Improving a minibinder against a glycosyl hydrolase domain

A phenylalanine offers its ring from a beta strand at the heart of this site, with charged side chains and the chain's C-terminal tail nearby. The target is a glycosyl hydrolase family 32 C-terminal domain-containing protein from Bacillaceae, and the binder has 63 residues. Every structure and outcome here is a computer prediction, not a laboratory measurement.

Target sequence: MTMDAGSEEIENSLGQYELELDFKSTDADTFGLELFESETEGLVLEFDRKAQTVCLNREKFAAAFGGEFGFVRSSSLKIDDTVKVQVFADRSIAEIFINDGEVVFTARVFPKEESNGIKLFSDGKISFSYKKHELNQGISM

Starting binder: GPSMPEFRAFAVYRQGGERYLLSPPLSKDQAKTPADARRVVERHLRANGIDPKKATIKVHEIQ

A model of the two together, with the target as the first chain:
Amino acid sequence: MTMDAGSEEIENSLGQYELELDFKSTDADTFGLELFESETEGLVLEFDRKAQTVCLNREKFAAAFGGEFGFVRSSSLKIDDTVKVQVFADRSIAEIFINDGEVVFTARVFPKEESNGIKLFSDGKISFSYKKHELNQGISM
Amino acid sequence: GPSMPEFRAFAVYRQGGERYLLSPPLSKDQAKTPADARRVVERHLRANGIDPKKATIKVHEIQ
Repeated sequence: MTMDAGSEEIENSLGQYELELDFKSTDADTFGLELFESETEGLVLEFDRKAQTVCLNREKFAAAFGGEFGFVRSSSLKIDDTVKVQVFADRSIAEIFINDGEVVFTARVFPKEESNGIKLFSDGKISFSYKKHELNQGISM
Repeated sequence: GPSMPEFRAFAVYRQGGERYLLSPPLSKDQAKTPADARRVVERHLRANGIDPKKATIKVHEIQ
């Protein structure tokens, strides 16, 4: 699949899921996804090819008066032809594994009920593929 | 200060054509090492009748 510069909602979820997503940043320098997305909320995962970084930003879930610490985390990441993202999410936690665990983020957020979107964004043309699997709750006894 | 590494663990497994997420709560002692966290998940998998070798188990440090 491909998209031009801009944003596109690819999925939504009211439950637990696993998302497998592969990016190819053909003409994009900045691209990524938002989880638990709505008009007012979103957990933002952003890749920057020029800076060779990945950033997780949950500021849309908090009153960001004066720039609170702990809502934005970043890591260095070698960004080649493909970036692989694997997400395990429920209603309030996302666990995000990048390139099979080279970078791992865990984020707790408290999304509103309508904040269930999964949206991609890019500053240029990209190709991507994804699979999403709904997950049931595993309970011992 | 006295900040110590803390680990989180969960598993995804298949049963009856469905996928399941199992993320048991860990005690303070169980969260101290990746091996201890993994063992808790494996016990819960076995309690659900799932061979741990047939599940995807993730263990990572909480930052």

At the start, binder strands 1 and 4 cover that phenylalanine, F88, along with the target's E95 and F97, while strand 2 pairs with the tail. Below, mutations and positions always belong to the binder, and residues written like F88 belong to the target.

1. Problem: Loop position 22 rests on G138, and helix position 48 on S140. What do L to F at position 22 and N to D at position 48 do to the predicted strength of the complex? Solution: Nothing notable, so the starting design remains the current lead. Both new side chains reach I139, and the ring also meets M141, but this rearranged hold on the tail brings no apparent advantage.

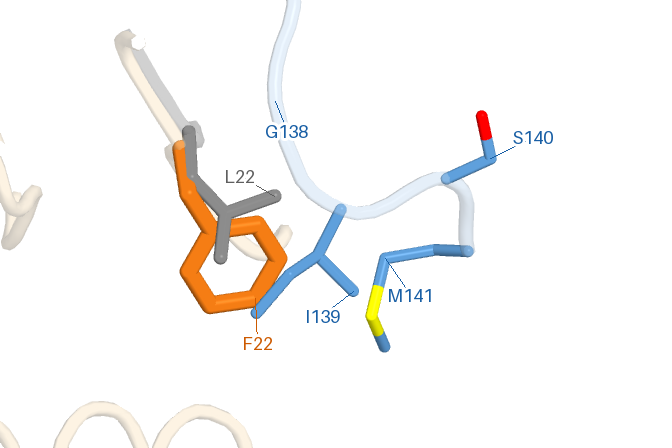
L to F at position 22, with the old side chain gray, the new one orange and target residues G138 to M141 blue. Dashes in these pictures mark polar contacts in a single prediction; the text goes by what most predictions agree on, which may be fewer bonds.

2. Problem: On strand 1, position 10 touches F88, E95 and F97; on strand 4, position 60 hydrogen-bonds to E95 and touches F97 and V104. How does predicted binding shift with F to K at position 10 and H to F at position 60? Solution: It shifts downward, and both are dropped. No reliable pose emerges. A charge among aromatic rings or a missing bond to E95 could be responsible.

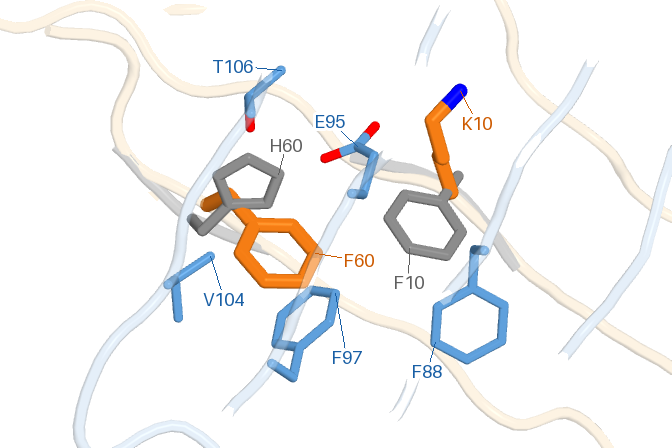
F to K at position 10 and H to F at position 60, overlaid on the earlier pose near F88, E95 and F97.

3. Problem: Position 9 on strand 1 has no steady contact, while position 58 on strand 4 hydrogen-bonds to Q86 and lies against F88 and F97. Is predicted binding tighter, looser or the same with A to V at position 9 and K to M at position 58? Solution: Tighter, and this becomes the current lead. Methionine keeps both rings and exchanges Q86 for D100, while position 13 gains a hydrogen bond to the I139 backbone. Valine may help by favoring strand geometry, but neither mutation is tested alone.

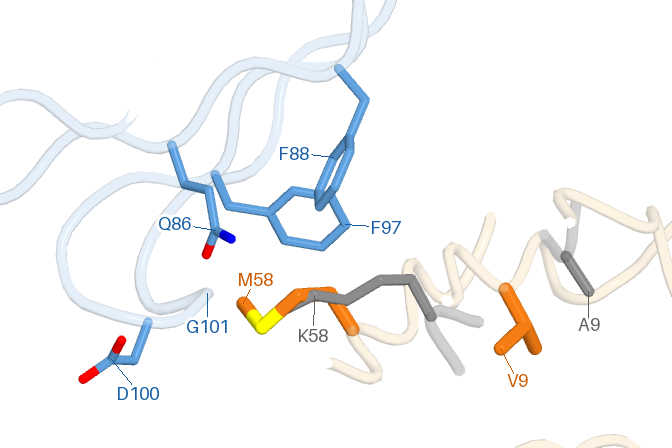
A to V at position 9 and K to M at position 58, with Q86, F88, F97 and D100.

4. Problem: Position 20 on strand 2 touches N136 and G138, position 22 now meets M141, and position 60 hydrogen-bonds to E95 and T106. Judge Y to L at position 20, L to F at position 22 and H to L at position 60: does predicted binding drop? Solution: Yes, steeply, and the current lead stays. The variant cannot be placed with confidence. Leucine lacks histidine's hydrogen-bonding groups, one plausible cause among three changes.

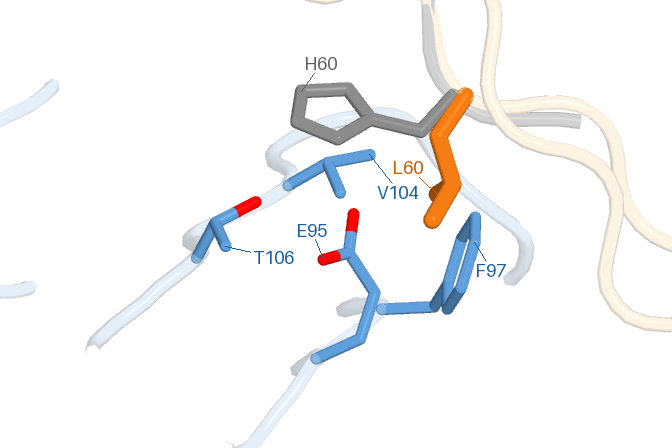
H to L at position 60, overlaid on the earlier pose near E95, F97, V104 and T106.

5. Problem: Position 20 lies along N136 and G138, helix position 40 grazes M141, and position 59 on strand 4 grazes F97. Do Y to F at position 20, V to K at position 40 and V to T at position 59 improve predicted binding? Solution: No, they make it worse and are discarded. Phenylalanine keeps tyrosine's partners, lysine still grazes M141, and threonine has no steady contact. Replacing two valines with polar residues may unsettle the binder's own packing.

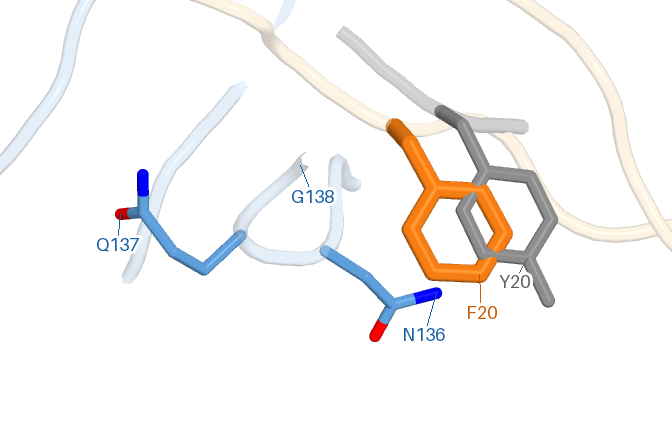
Y to F at position 20, beside N136, Q137 and G138.

6. Problem: Position 22 touches M141, and position 58 touches F88, F97 and D100. Should you expect L to M at position 22 and M to K at position 58 to change binding? Solution: Yes, the prediction changes for the better, and both are kept. Methionine spans I139 and M141. The restored lysine lies across both rings, hydrogen-bonds to Q86 and forms a salt bridge with D100. Its long hydrocarbon stem and charged tip seem suited to this mixed surface, though position 22 may share the credit.

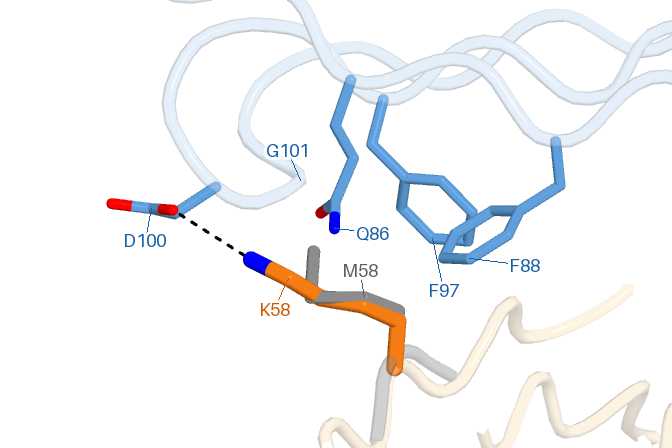
M to K at position 58, beside Q86, F88, F97 and D100.

7. Problem: Loop position 3 makes no lasting contact with the target. What does S to N at position 3 do to predicted binding strength? Solution: Nothing notable, so serine stays. Asparagine finds no partner either, as seems reasonable for a polar swap outside the interface.

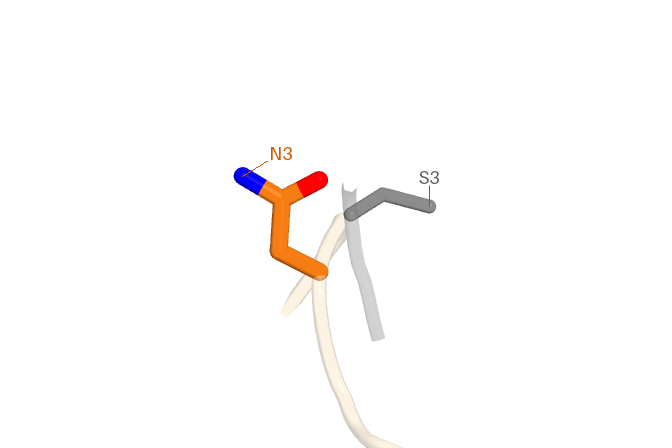
S to N at position 3, with no target residue close enough to draw.

8. Problem: Helix position 44 touches I139 through M141 and hydrogen-bonds to the S140 backbone, while position 58 engages Q86, F88, F97 and D100. How does modelled binding shift with H to I at position 44 and K to N at position 58? Solution: It shifts far downward, and neither is kept. Isoleucine holds only M141. Asparagine retains Q86 and F97 but loses F88 and the salt bridge, probably because it is short and uncharged. Either mutation could account for the fall.

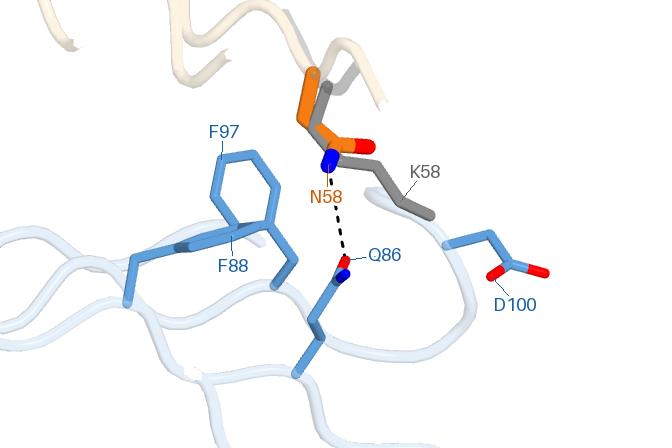
K to N at position 58, beside Q86, F88, F97 and D100.

9. Problem: Position 10 covers F88, E95 and F97, and position 60 engages E95, F97 and V104. What is your verdict on F to S at position 10 and H to Q at position 60: tighter, looser or the same? Solution: Much looser in the prediction, so the current lead stands. Serine hydrogen-bonds to E95, and glutamine touches only V104. Neither covers the aromatic rings, suggesting that a new polar bond cannot replace that packing.

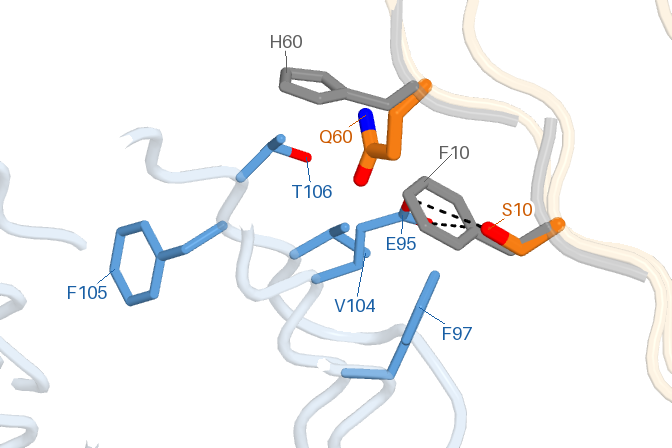
F to S at position 10 and H to Q at position 60 near E95, F97 and V104, with the old binder overlaid on the new pose.

10. Problem: Loop position 50 just brushes I139. Judge I to V at position 50: does predicted binding drop? Solution: Yes, it drops, and isoleucine stays. Valine still brushes I139, but position 44 loses its hold on I139 and S140. Isoleucine's extra carbon may support the neighboring helix against the tail.

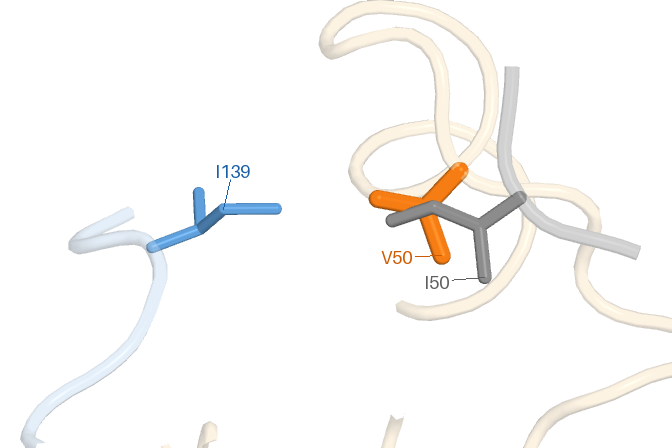
I to V at position 50, beside I139.

11. Problem: Position 10 contacts F88, E95 and F97, loop position 26 grazes M141, and loop position 33 has no steady partner. Do F to L at position 10, L to D at position 26 and T to S at position 33 improve predicted binding? Solution: Yes, and all three enter the current lead. Leucine keeps F88 and E95, serine stays unengaged, and aspartate meets I93 and forms a salt bridge with R108. That charge pair is a likely contributor, though it is not isolated.

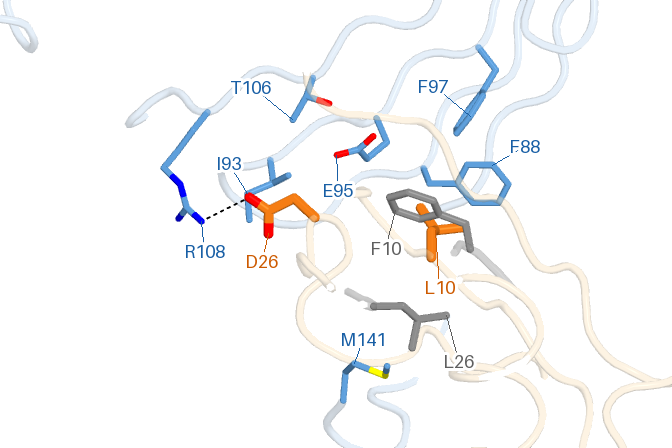
F to L at position 10 and L to D at position 26, with F88, I93, E95 and R108.

12. Problem: Position 13 on strand 1 lies on G138 and I139 and hydrogen-bonds to the latter's backbone. Position 18 on strand 2 hydrogen-bonds to N136, and position 29 on strand 3 skims M141. Should you expect Y to F at position 13, E to R at position 18 and D to H at position 29 to leave binding intact or change it? Solution: The prediction changes greatly for the worse, and all are rejected. Phenylalanine loses steady contact, arginine scarcely reaches N136, and histidine still skims M141. Removing tyrosine's hydroxyl and glutamate's carboxylate probably loosens the tail.

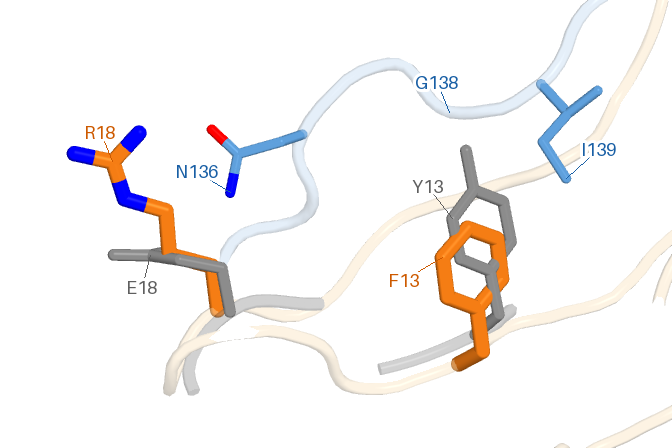
Y to F at position 13 and E to R at position 18, with N136, G138 and I139.

13. Problem: Positions 58 and 60 hydrogen-bond to Q86 and E95 respectively, and both touch F97. What do K to Y at position 58 and H to F at position 60 do to the modelled complex? Solution: They weaken it greatly and are dropped. Tyrosine touches Q86 and F88 but bonds to the target's E18, while phenylalanine meets F97, D100 and G101. Both original hydrogen bonds vanish, and larger rings apparently cannot compensate.

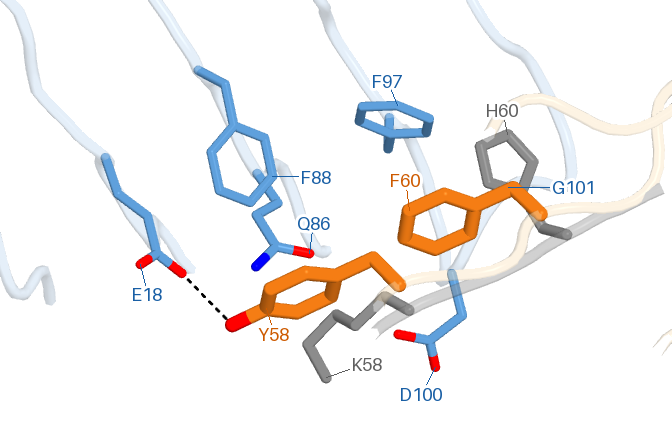
K to Y at position 58 and H to F at position 60 near E18, Q86, F88 and F97, with the old binder overlaid on the new pose.

14. Problem: Position 13 holds G138 and I139, and position 26 touches I93 and pairs with R108. How does predicted binding shift with Y to L at position 13 and D to E at position 26? Solution: Sharply downward, leaving the current lead in place. No trustworthy pose shows why. Leucine cannot make tyrosine's hydrogen bond, and the longer glutamate might fit poorly beside R108.

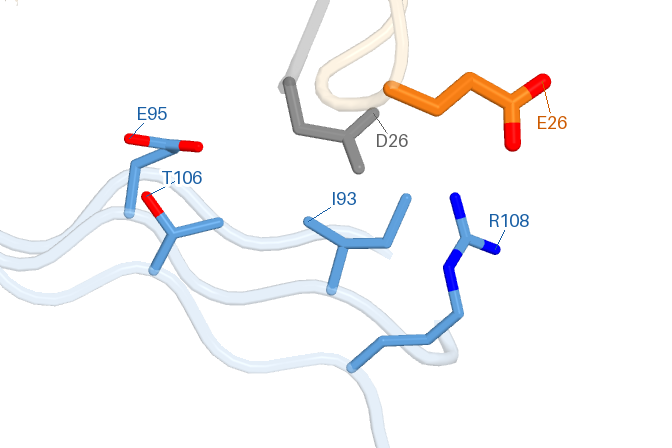
D to E at position 26, overlaid on the earlier pose near I93 and R108.

15. Problem: Position 10 touches F88 and E95, position 18 bonds to N136, and loop position 25 rests on D90 and I93. Is predicted binding tighter, looser or the same with L to V at position 10, E to H at position 18 and P to S at position 25? Solution: Looser, so none is kept. Valine keeps both partners and adds F97, but histidine loses the N136 bond and serine makes no steady contact. The cost may therefore lie at positions 18 and 25.

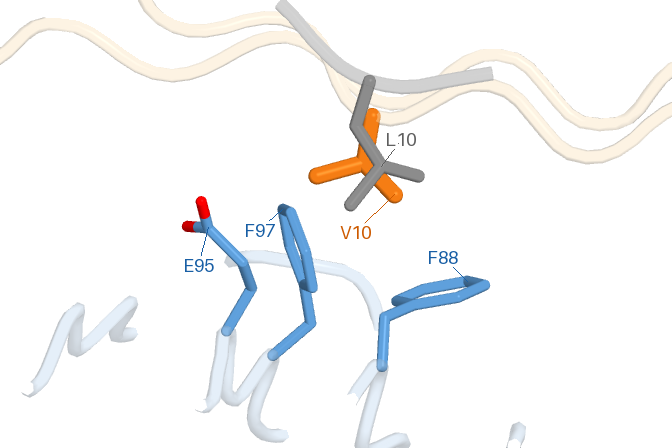
L to V at position 10, beside F88, E95 and F97.

16. Problem: Helix position 47 has no regular target contact. Judge A to K at position 47: does predicted binding drop? Solution: No, it holds steady, and alanine stays. Lysine also finds no partner, presumably leaving its charge in solvent.

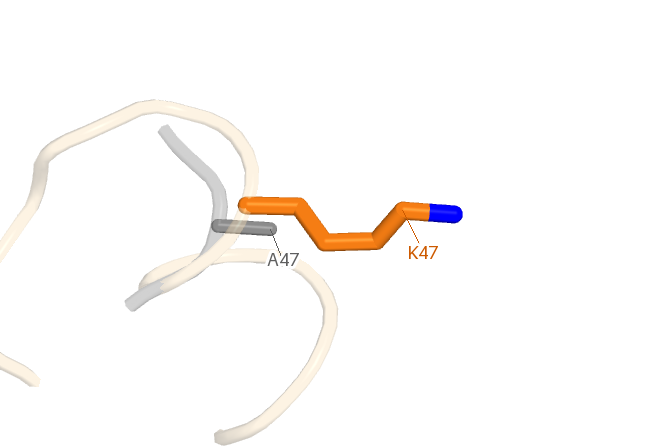
A to K at position 47, with no target residue near enough to show.

17. Problem: Position 29 only skims M141. Does D to V at position 29 improve predicted binding? Solution: Yes, and valine joins the current lead. It too only skims M141, so the contacts do not explain the gain. Valine's preference for strands may steady strand 3.

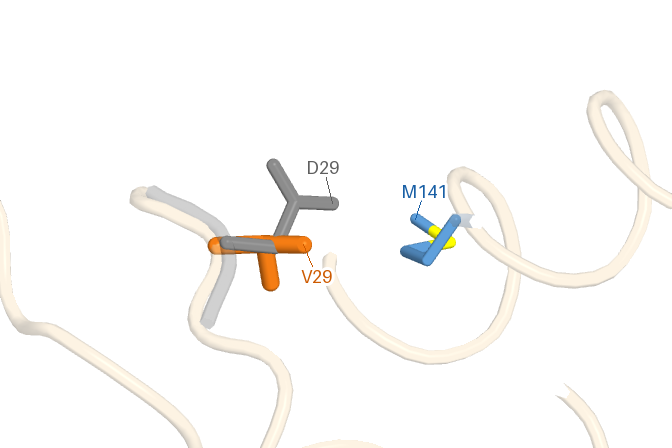
D to V at position 29, beside M141.

The best design comes from trial 17 and is predicted to bind far better than the start. It carries V at positions 9 and 29, L at 10, M at 22, D at 26 and S at 33.

Final binder: GPSMPEFRVLAVYRQGGERYLMSPPDSKVQAKSPADARRVVERHLRANGIDPKKATIKVHEIQ

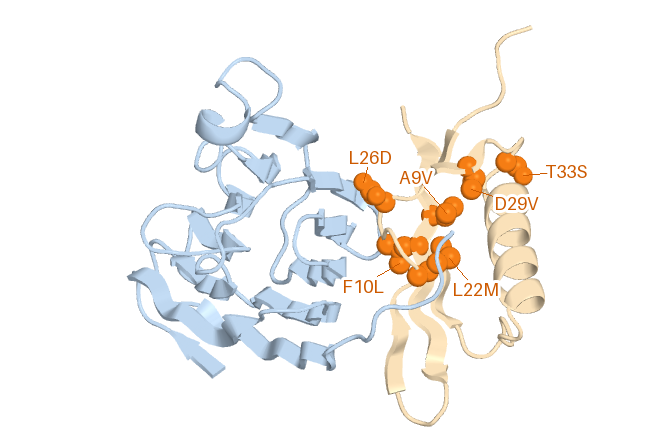
The final complex, with the target pale blue, the binder pale orange and side chains that differ from the start as orange spheres.

On the target's sheet, the predictions favor hydrophobic cover with polar partners at its edges. That means nonpolar side chains at positions 10 and 12 over F88, a long one such as lysine at 58 reaching across the rings to Q86, and histidine at 60 bonding to E95. Nearby, they favor proline at 25 against I93 and aspartate at 26 facing R108.

Along the tail, they favor backbone pairing through positions 19, 21 and 23, supported by hydrogen bonds from tyrosine at 13, glutamate at 18 and histidine at 44. Methionine at 22 and isoleucine at 50 supply nonpolar contact with I139.

Most of these preferences are inferred from combined mutations. With that caution, the predictions argue against polar residues at position 10, shorter side chains at 50 or 58, and replacing the tyrosine at 13 or the histidine at 60.